# Designing a minibinder for a methyltransferase domain protein

The target is a methyltransferase type 11 domain-containing protein from Streptomycetaceae.

Target sequence: MLEIGCGTGRALAHLAQRGVKATGVDLSPVMVARTTERWGATGAQFHCAEVLDYLGSTAEAYDAVYSIFGAAWFTDPSKLFPLVRKRLNPGGVFVFSQPPAIPGAYGPQGMYKGGFAGKAMFTYRYSYRPPVWERLLTRAGFATAEARILDAPTPGHIGTLLARAQA

Starting binder: SYMAEALRQLRKEFLKEFKKFVEKDRDDPEKRFYYKGRLVNYIYMLDDLMYETTDEEVKEVALNVKNEFKALVLSLA

Folding the sequences together gives this model.
């Protein structure tokens, strides 16, 4: 089982404590060092890598890949989804959850960094309507793909995009 | 509350800048991308604040500003 953009590693550690072979990838060396120190005794494995580089170079195959407000939000799906498909065993699942698109703002959206004095440095967030997510997944070679927006329990709150694809 | 007043001020200052953009540069694709991105980032931030705060005035102001900025995103579609 692989988490792409694993952050604090809490979900992976929980799975590893239940005997699941759990691997996480995160771009932050500080986060990976902290999570490896905190959770390493569980048997969970953490790699510091860019997700496309990891998926392109690893020899490992997984029964499940998931992104929980993780790399699927920040990585071009035209590059990411074929690599995730390549690293899934037959019948394996890819699941991700992240914010849904804000109506009128589809495709890559800039997330600007830098202070008052900084030149604009930004990363992209990727937002599409559910049917577009499904098409991106099926074009990448997944046999099935479903995406939907789960409404927040509190009125006025932004819901959550949930997507599931099976190899 | 101080947070609610800060949100009202943030709204006023952003709208002033946004109106100038619409008047002068609406068709500039780089500026359209920039302002749409800022609006989207504010919308996510305000939504998070609504979830985290226990101050009802802050929730109300954040909801109203979020809905106003969502309409501005649509105006750039």
């Amino acid at each position: 089982m692989l988490e792409i953009g694993c952050g604090t590693g809490r979900a992976l550690a929980h799975l590893a404590q239940r005997g699941v072979k759990a691997t996480g990838v995160d771009l932050s060396p500080v986060m990976v060092a902290r999570t490896t120190e905190r959770w390493g005794a569980t048997g969970a494995q953490f790699h510091c890598a860019e997700v496309l580089d990891y998926l392109g170079s690893t020899a490992e195959a997984y029964d499940a890949v998931y992104s929980i407000f993780g790399a699927a939000w920040f990585t071009d799906p035209s590059k990411l989804f074929p690599l995730v498909r390549k690293r899934l065993n037959p019948g394996g699942v890819f699941v991700f959850s992240q914010p849904p698109a804000i109506p009128g703002a589809y495709g890559p959206q800039g997330m600007y960094k830098g202070g008052f004095a900084g030149k604009a440095m930004f990363t992209y967030r990727y937002s599409y309507r559910p049917p577009v997510w499904e098409r991106l997944l099926t074009r990448a070679g997944f046999a099935t793909a479903e995406a939907r927006i789960l409404d927040a329990p509190t009125p006025g709150h932004i819901g959550t995009l949930l997507a599931r694809a099976q190899a | 509350s101080y947070m609610a007043e800060a949100l009202r001020q943030l709204r006023k200052e952003f709208l002033k800048e946004f109106k100038k953009f619409v008047e002068k540069d609406r068709d500039d694709p780089e500026k359209r991308f920039y302002y749409k991105g800022r609006l989207v980032n504010y919308i996510y931030m305000l939504d998070d604040l609504m979830y985290e705060t226990t101050d009802e005035e802050v929730k109300e102001v954040a909801l109203n500003v979020k809905n106003e900025f969502k309409a501005l995103v649509l105006s750039l579609a």

Every structure and binding outcome here comes from computation, and none from measurement.

## Target R125 and the loop around I102

Trial 1. True or false: N41D + K66M would boost the binder's affinity for the target.

Prediction: True, affinity goes up, and both edits carry forward. In binder helix 2, N41 hydrogen-bonds to target R125 and the G110 backbone. The negatively charged D41 instead forms a salt bridge with R125 and bonds to the Y112 backbone. In helix 3, M66 gives up the lysine's hydrogen bond to the target G156 backbone. The charge pairing plausibly explains the gain, though the edits come together.

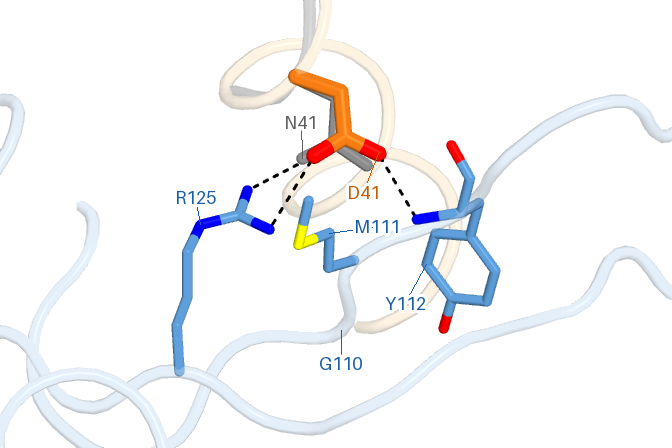
N41D beside target G110, M111, Y112 and R125, with the old side chain gray, the new one orange and target residues blue. Dashes in these pictures mark polar contacts in a single prediction; the discussion ignores those that don't recur across predictions.

Trial 2. Assuming the V73L variant were built, would it beat the best design so far at binding the target?

Prediction: Probably not; it would fall short. Like valine, this helix 3 leucine rests against target I102, G104 and A105. However, binder K36 loses its packing with target A105, and binder V40 with I102. The larger side chain may nudge the loop away from helix 2.

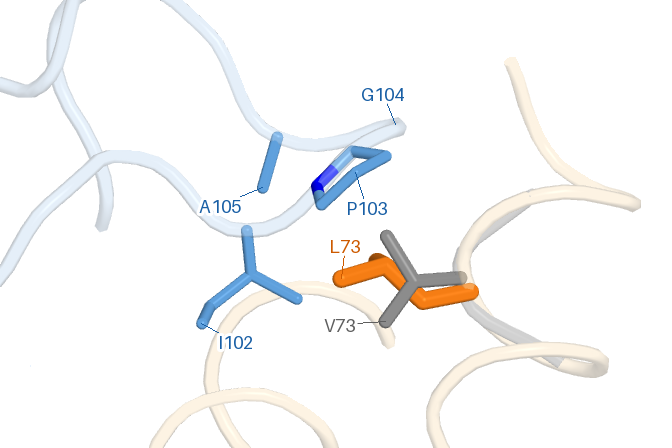
V73L with target I102, P103, G104 and A105.

Trial 3. Does the Y34F + D41H + Y51W + A77Y variant bind more tightly than the best design so far?

Prediction: No, far less tightly, and no reliable complex emerges. Before editing, binder Y34 lies against target Y112, Y51 meets H157, and A77 grazes G104. Removing the charge that pairs with target R125 is one suspect among the four changes.

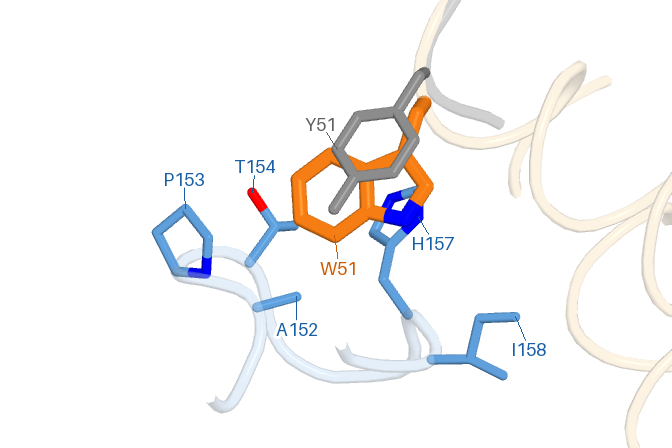
Y51W laid onto the earlier design's pose, with target A152, P153, T154, H157 and I158.

Trial 4. Can you tell whether K36N + G37Q + V40W + Y51L damages the interface?

Prediction: Yes, binding likely suffers badly, leaving the binder's placement uncertain. Binder K36 normally bonds to the target G104 backbone, V40 touches I102, and G37 sits close to Q109, G110, Y112 and R125. Glutamine and tryptophan may crowd this close approach, but neither is tested alone.

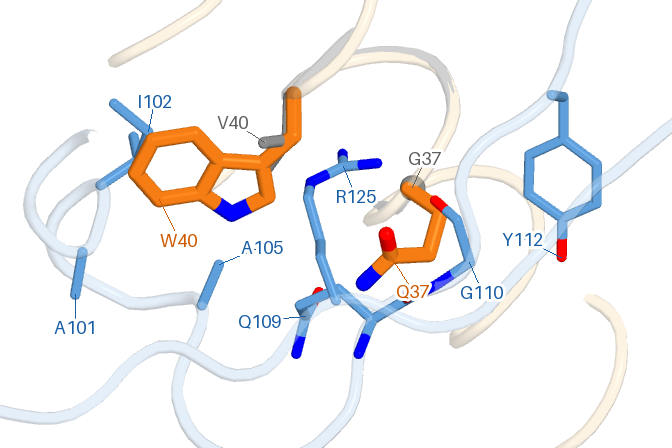
G37Q and V40W laid onto the earlier design's pose, with target A101, I102, A105, Q109, G110, Y112 and R125.

Trial 5. Would D41W make the binder better?

Prediction: Probably not; it looks far worse, with no dependable pose. Tryptophan cannot replace the aspartate's salt bridge to target R125, and its broad ring probably fits poorly beside the Y112 backbone.

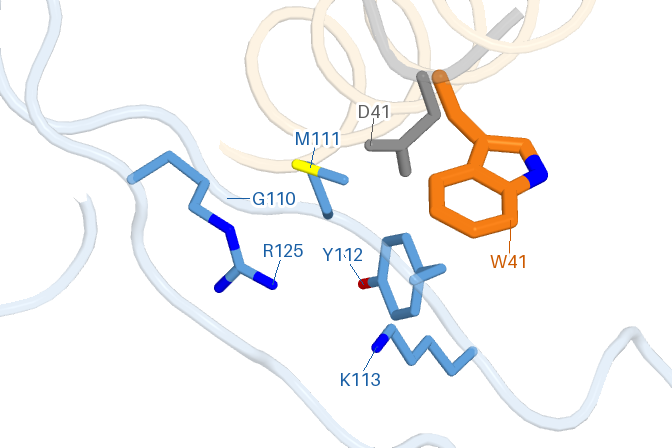
D41W with target G110, M111, Y112, K113 and R125.

## Binder Y44 and its surroundings

Trial 6. True or false: F33Y + V40I + Y44M + M50L would raise the binder's affinity.

Prediction: False; affinity falls steeply. Binder Y44 nestles among target W73, P99, I102, R125 and I158 and hydrogen-bonds to the P100 backbone. Methionine keeps only P99, I102 and I158. Binder I40 shifts from target I102 to A105 and Q109, Y33 adds bonds to the P108 and G110 backbones, and L50 still meets H157. Losing the tyrosine may outweigh the new bonds, although the effects cannot be separated.

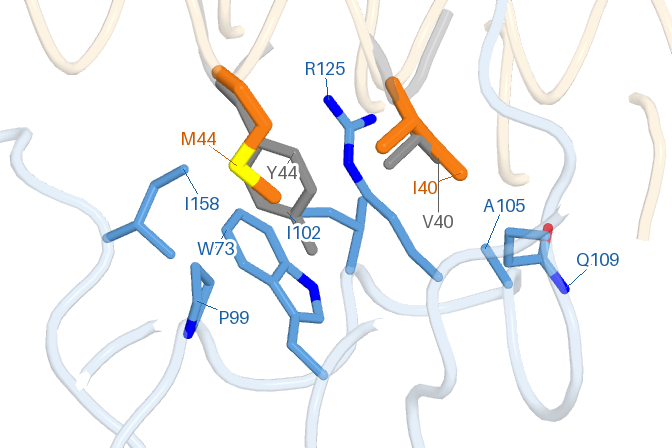
Y44M and V40I with target W73, P99, I102, A105, Q109, R125 and I158.

Trial 7. If the K36E + Y44K variant were built, would it outdo the best design so far?

Prediction: Probably not; it would fall far short, without a trustworthy pose. Glutamate cannot donate the hydrogen bond that binder K36 gives to the target G104 backbone. Lysine at 44 brings positive charge to a largely hydrophobic site beside target R125. Either could be costly.

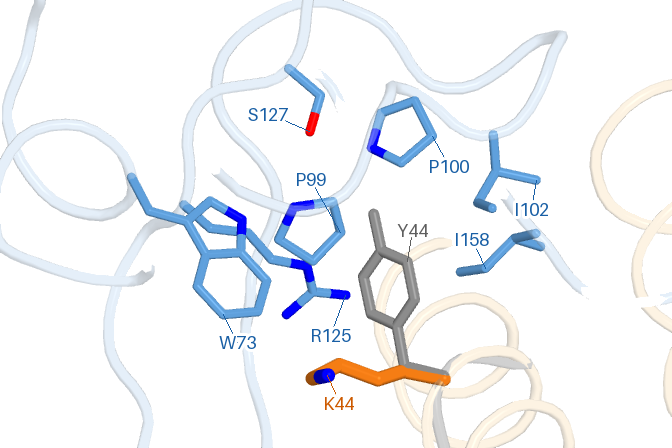
Y44K laid onto the earlier design's pose, with target W73, P99, P100, I102, R125, S127 and I158.

Trial 8. Does the Y44R variant hold the target more tightly than the best design so far?

Prediction: No, much less tightly. This edit alone leaves the complex unresolved. Arginine is long and can donate hydrogen bonds, but the site around target W73, P99 and I102 appears to need a neutral aromatic ring.

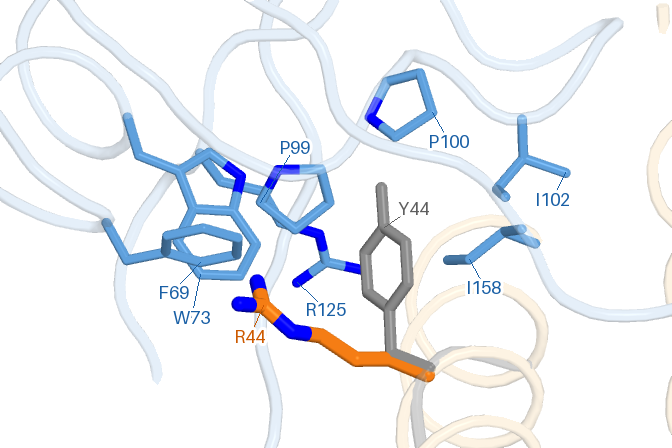
Y44R laid onto the earlier design's pose, with target F69, W73, P99, P100, I102, R125 and I158.

Trial 9. Would you be able to tell me whether Y51P + L74Q harms the interface?

Prediction: No, binding likely holds about level, so the best design so far stays. Proline retains little of the tyrosine's contact with target H157, and binder D47 loses its hydrogen bond to that histidine. In helix 3, Q74 keeps the leucine's contact with target P103 and adds a bond to the G104 backbone. Gains and losses may cancel.

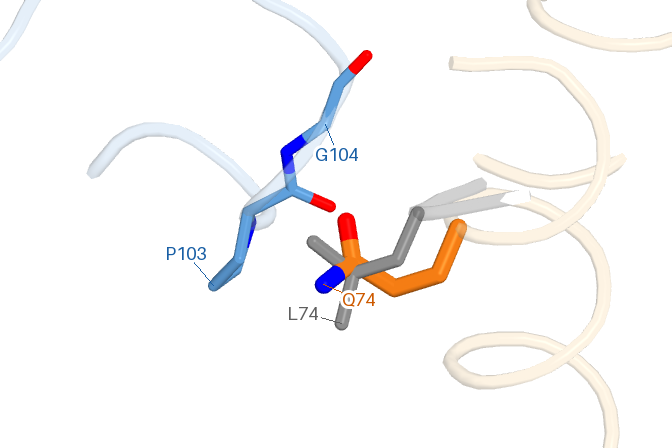
L74Q with target P103 and G104.

Trial 10. Would F33N + D41Y + Y44R + Y51M improve the binder?

Prediction: Probably not; it looks much worse and has no convincing placement. The edits remove binder F33's ring from target Q109, G110 and Y124, the charge facing R125, and the tyrosines at 44 and 51. Y44R is severely damaging alone, so little can be learned about the others.

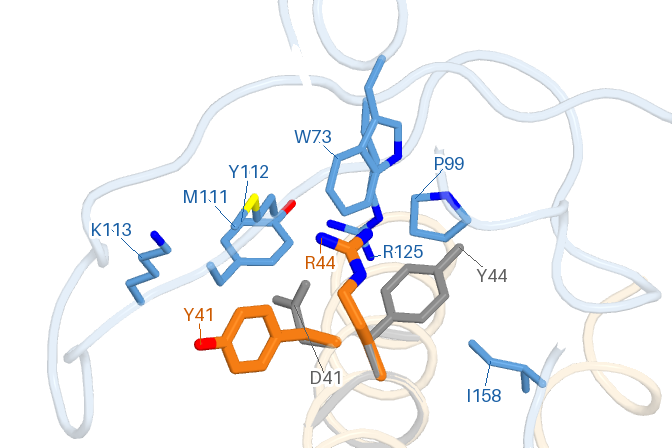
Y44R and D41Y laid onto the earlier design's pose, with target W73, P99, M111, Y112, K113, R125 and I158.

## Binder helix 2 and target H157

Trial 11. True or false: M45D would strengthen the binder's affinity for the target.

Prediction: True, affinity rises, and D45 joins the best design so far. Neither methionine nor aspartate at this helix 2 position touches the target consistently, so the contacts do not explain the gain.

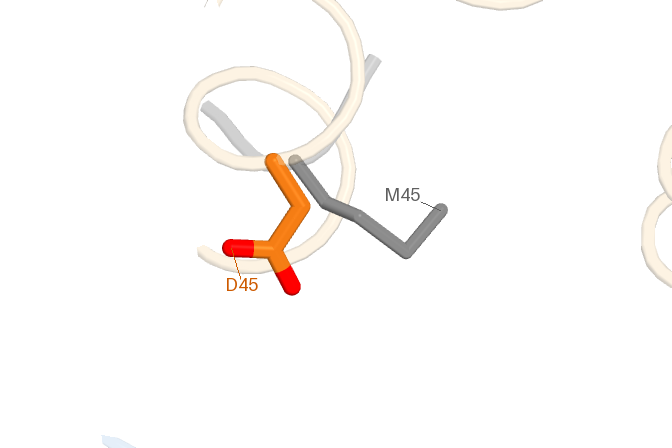
M45D, with no target residue close enough to be drawn.

Trial 12. Assuming the Q9K + Y35F + D47N + Y51N variant were made, would it bind better than the best design so far?

Prediction: Most likely, yes, and all four edits carry forward. Binder N51 hydrogen-bonds to target H157, where tyrosine only packed. N47 gives up the aspartate's contacts with H157 but keeps its packing and backbone bond with I158, which binder M66 now also touches. Positions 9, in helix 1, and 35 make no lasting target contact. Compact amides may suit this loop, but no single edit can take the credit.

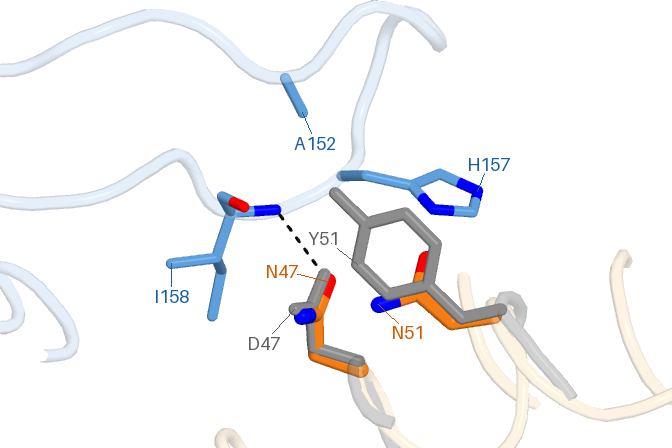
D47N and Y51N with target A152, H157 and I158.

Trial 13. Does the D41N + N51S + K70M + A77G variant bind more tightly than the best design so far?

Prediction: No, less tightly. Binder N41 loses the salt bridge to target R125 and the bond to the Y112 backbone. S51 still bonds to target H157, M70 makes closer contact with I102 than lysine does, and G77 loses a faint contact with G104. The missing charge is the likeliest cause, consistent with trial 1.

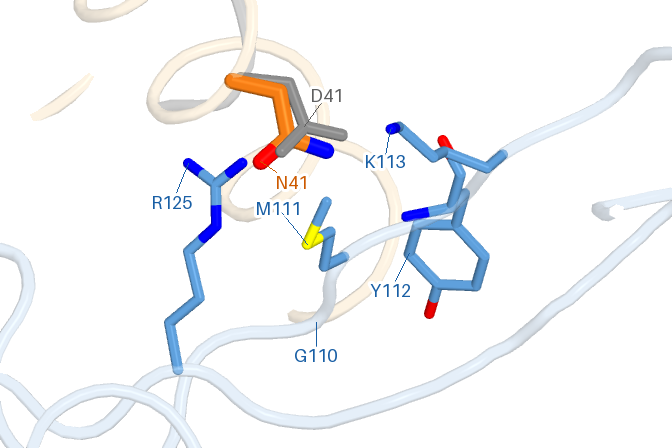
D41N with target G110, M111, Y112, K113 and R125.

Trial 14. Can you say whether D41E + N51E damages the interface?

Prediction: Yes, binding likely suffers. Binder E41 keeps the negative charge yet only brushes target M111, Y112 and R125. E51 leans on target H157 without the asparagine's hydrogen bond. Both positions lose polar interactions, so either may contribute.

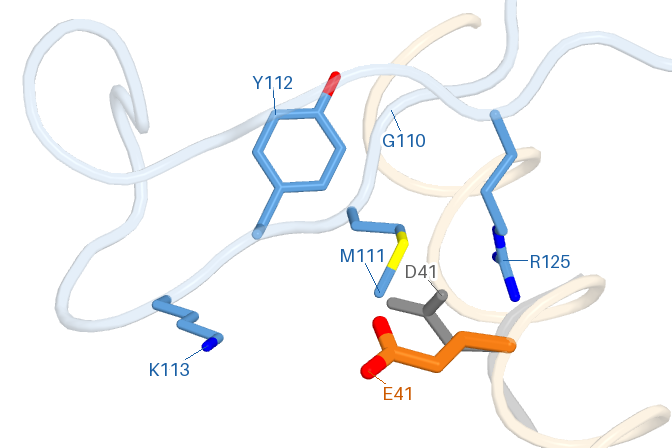
D41E with target G110, M111, Y112, K113 and R125.

Trial 15. Would N47H make this a better binder?

Prediction: Probably not; it looks worse. Histidine keeps both interactions with target I158 and adds packing with H157. Elsewhere, binder F33, V40 and D41 lose their packing with target F122, I102 and M111, respectively. The ring may shift the whole helix, trading a local gain for distant losses.

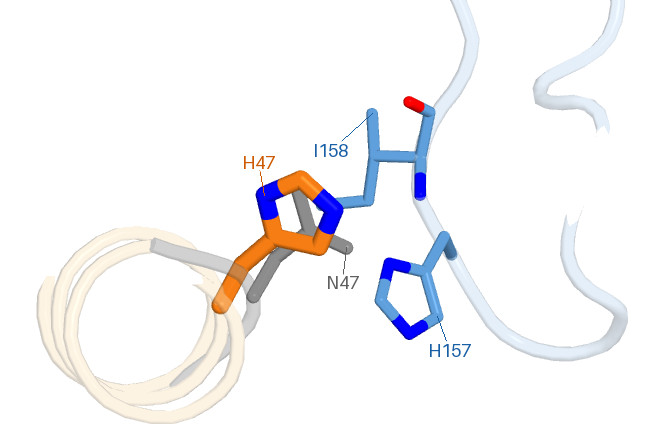
N47H with target H157 and I158.

## The target surface around G110 and Y112

Trial 16. True or false: K36N + G37Q would boost the binder's affinity.

Prediction: False; affinity drops sharply, and the pose becomes unreliable. Asparagine may be too short to bond to the target G104 backbone as binder K36 does, while glutamine may not fit where G37 skims target G110 and Y112. This pair from trial 4 is thus damaging even without V40W and Y51L, though its two members remain unseparated.

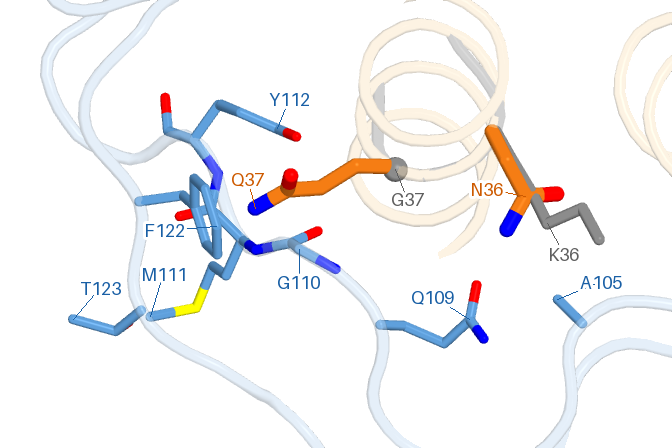
G37Q and K36N laid onto the earlier design's pose, with target A105, Q109, G110, M111, Y112, F122 and T123.

Trial 17. Were the D41E variant built, would it beat the best design so far?

Prediction: Probably not; it would fall short. Glutamate loses the aspartate's salt bridge to target R125, its bond to the Y112 backbone and its packing with M111. Binder Y34 also loses its packing with Y112. One extra methylene apparently misplaces the carboxylate, so reach seems to matter along with charge.

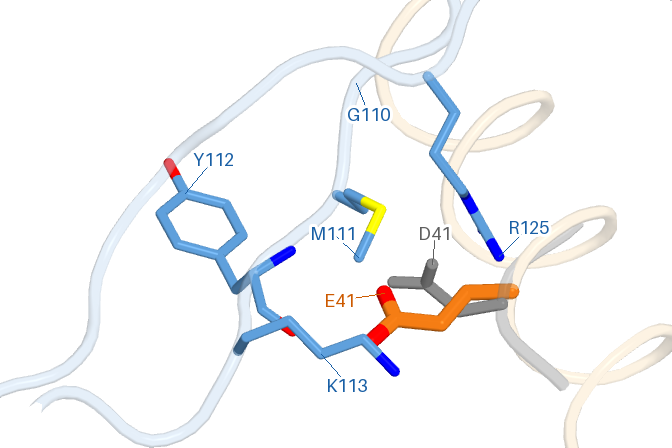
D41E with target G110, M111, Y112, K113 and R125.

## What this target wants

The best design overall comes from trial 12 and carries Q9K + Y35F + N41D + M45D + D47N + Y51N + K66M. It is predicted to bind far better than the start, with a confidently modelled interface.

Final binder: SYMAEALRKLRKEFLKEFKKFVEKDRDDPEKRFYFKGRLVDYIYDLNDLMNETTDEEVKEVALNVMNEFKALVLSLA

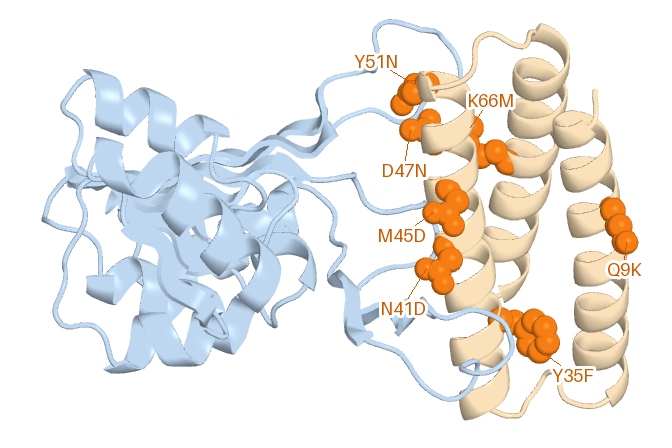
The final complex, with the target pale blue, the binder pale orange and side chains that differ from the start as orange spheres.

The predictions favor an interface carried by binder helix 2. They prefer tyrosine at 44, with its ring among target W73, P99, I102 and R125 and a hydrogen bond to the P100 backbone. At 41 they prefer aspartate, short and negative, engaging target R125 and the Y112 backbone.

Nearby, the favored design keeps aromatic F33 and Y34 against the target's Q109–Y112 stretch, K36 bonded to the G104 backbone, and tiny G37. Hydrophobic binder V40, I43, V73 and L74 cover the target's I102–A105 loop. Binder N47 and N51 supply hydrogen bonds to target I158 and H157, flanked by nonpolar M50, L63 and M66. Aspartate at 45 is also favored, for reasons the contacts leave open.

The predictions argue against positive charge at 44, a ring or a longer acid at 41, the K36N + G37Q pair, and enlarging N47 to histidine or V73 to leucine. Those last two edits show why a substitution should be judged across the whole interface: it can keep its own contacts while others disappear.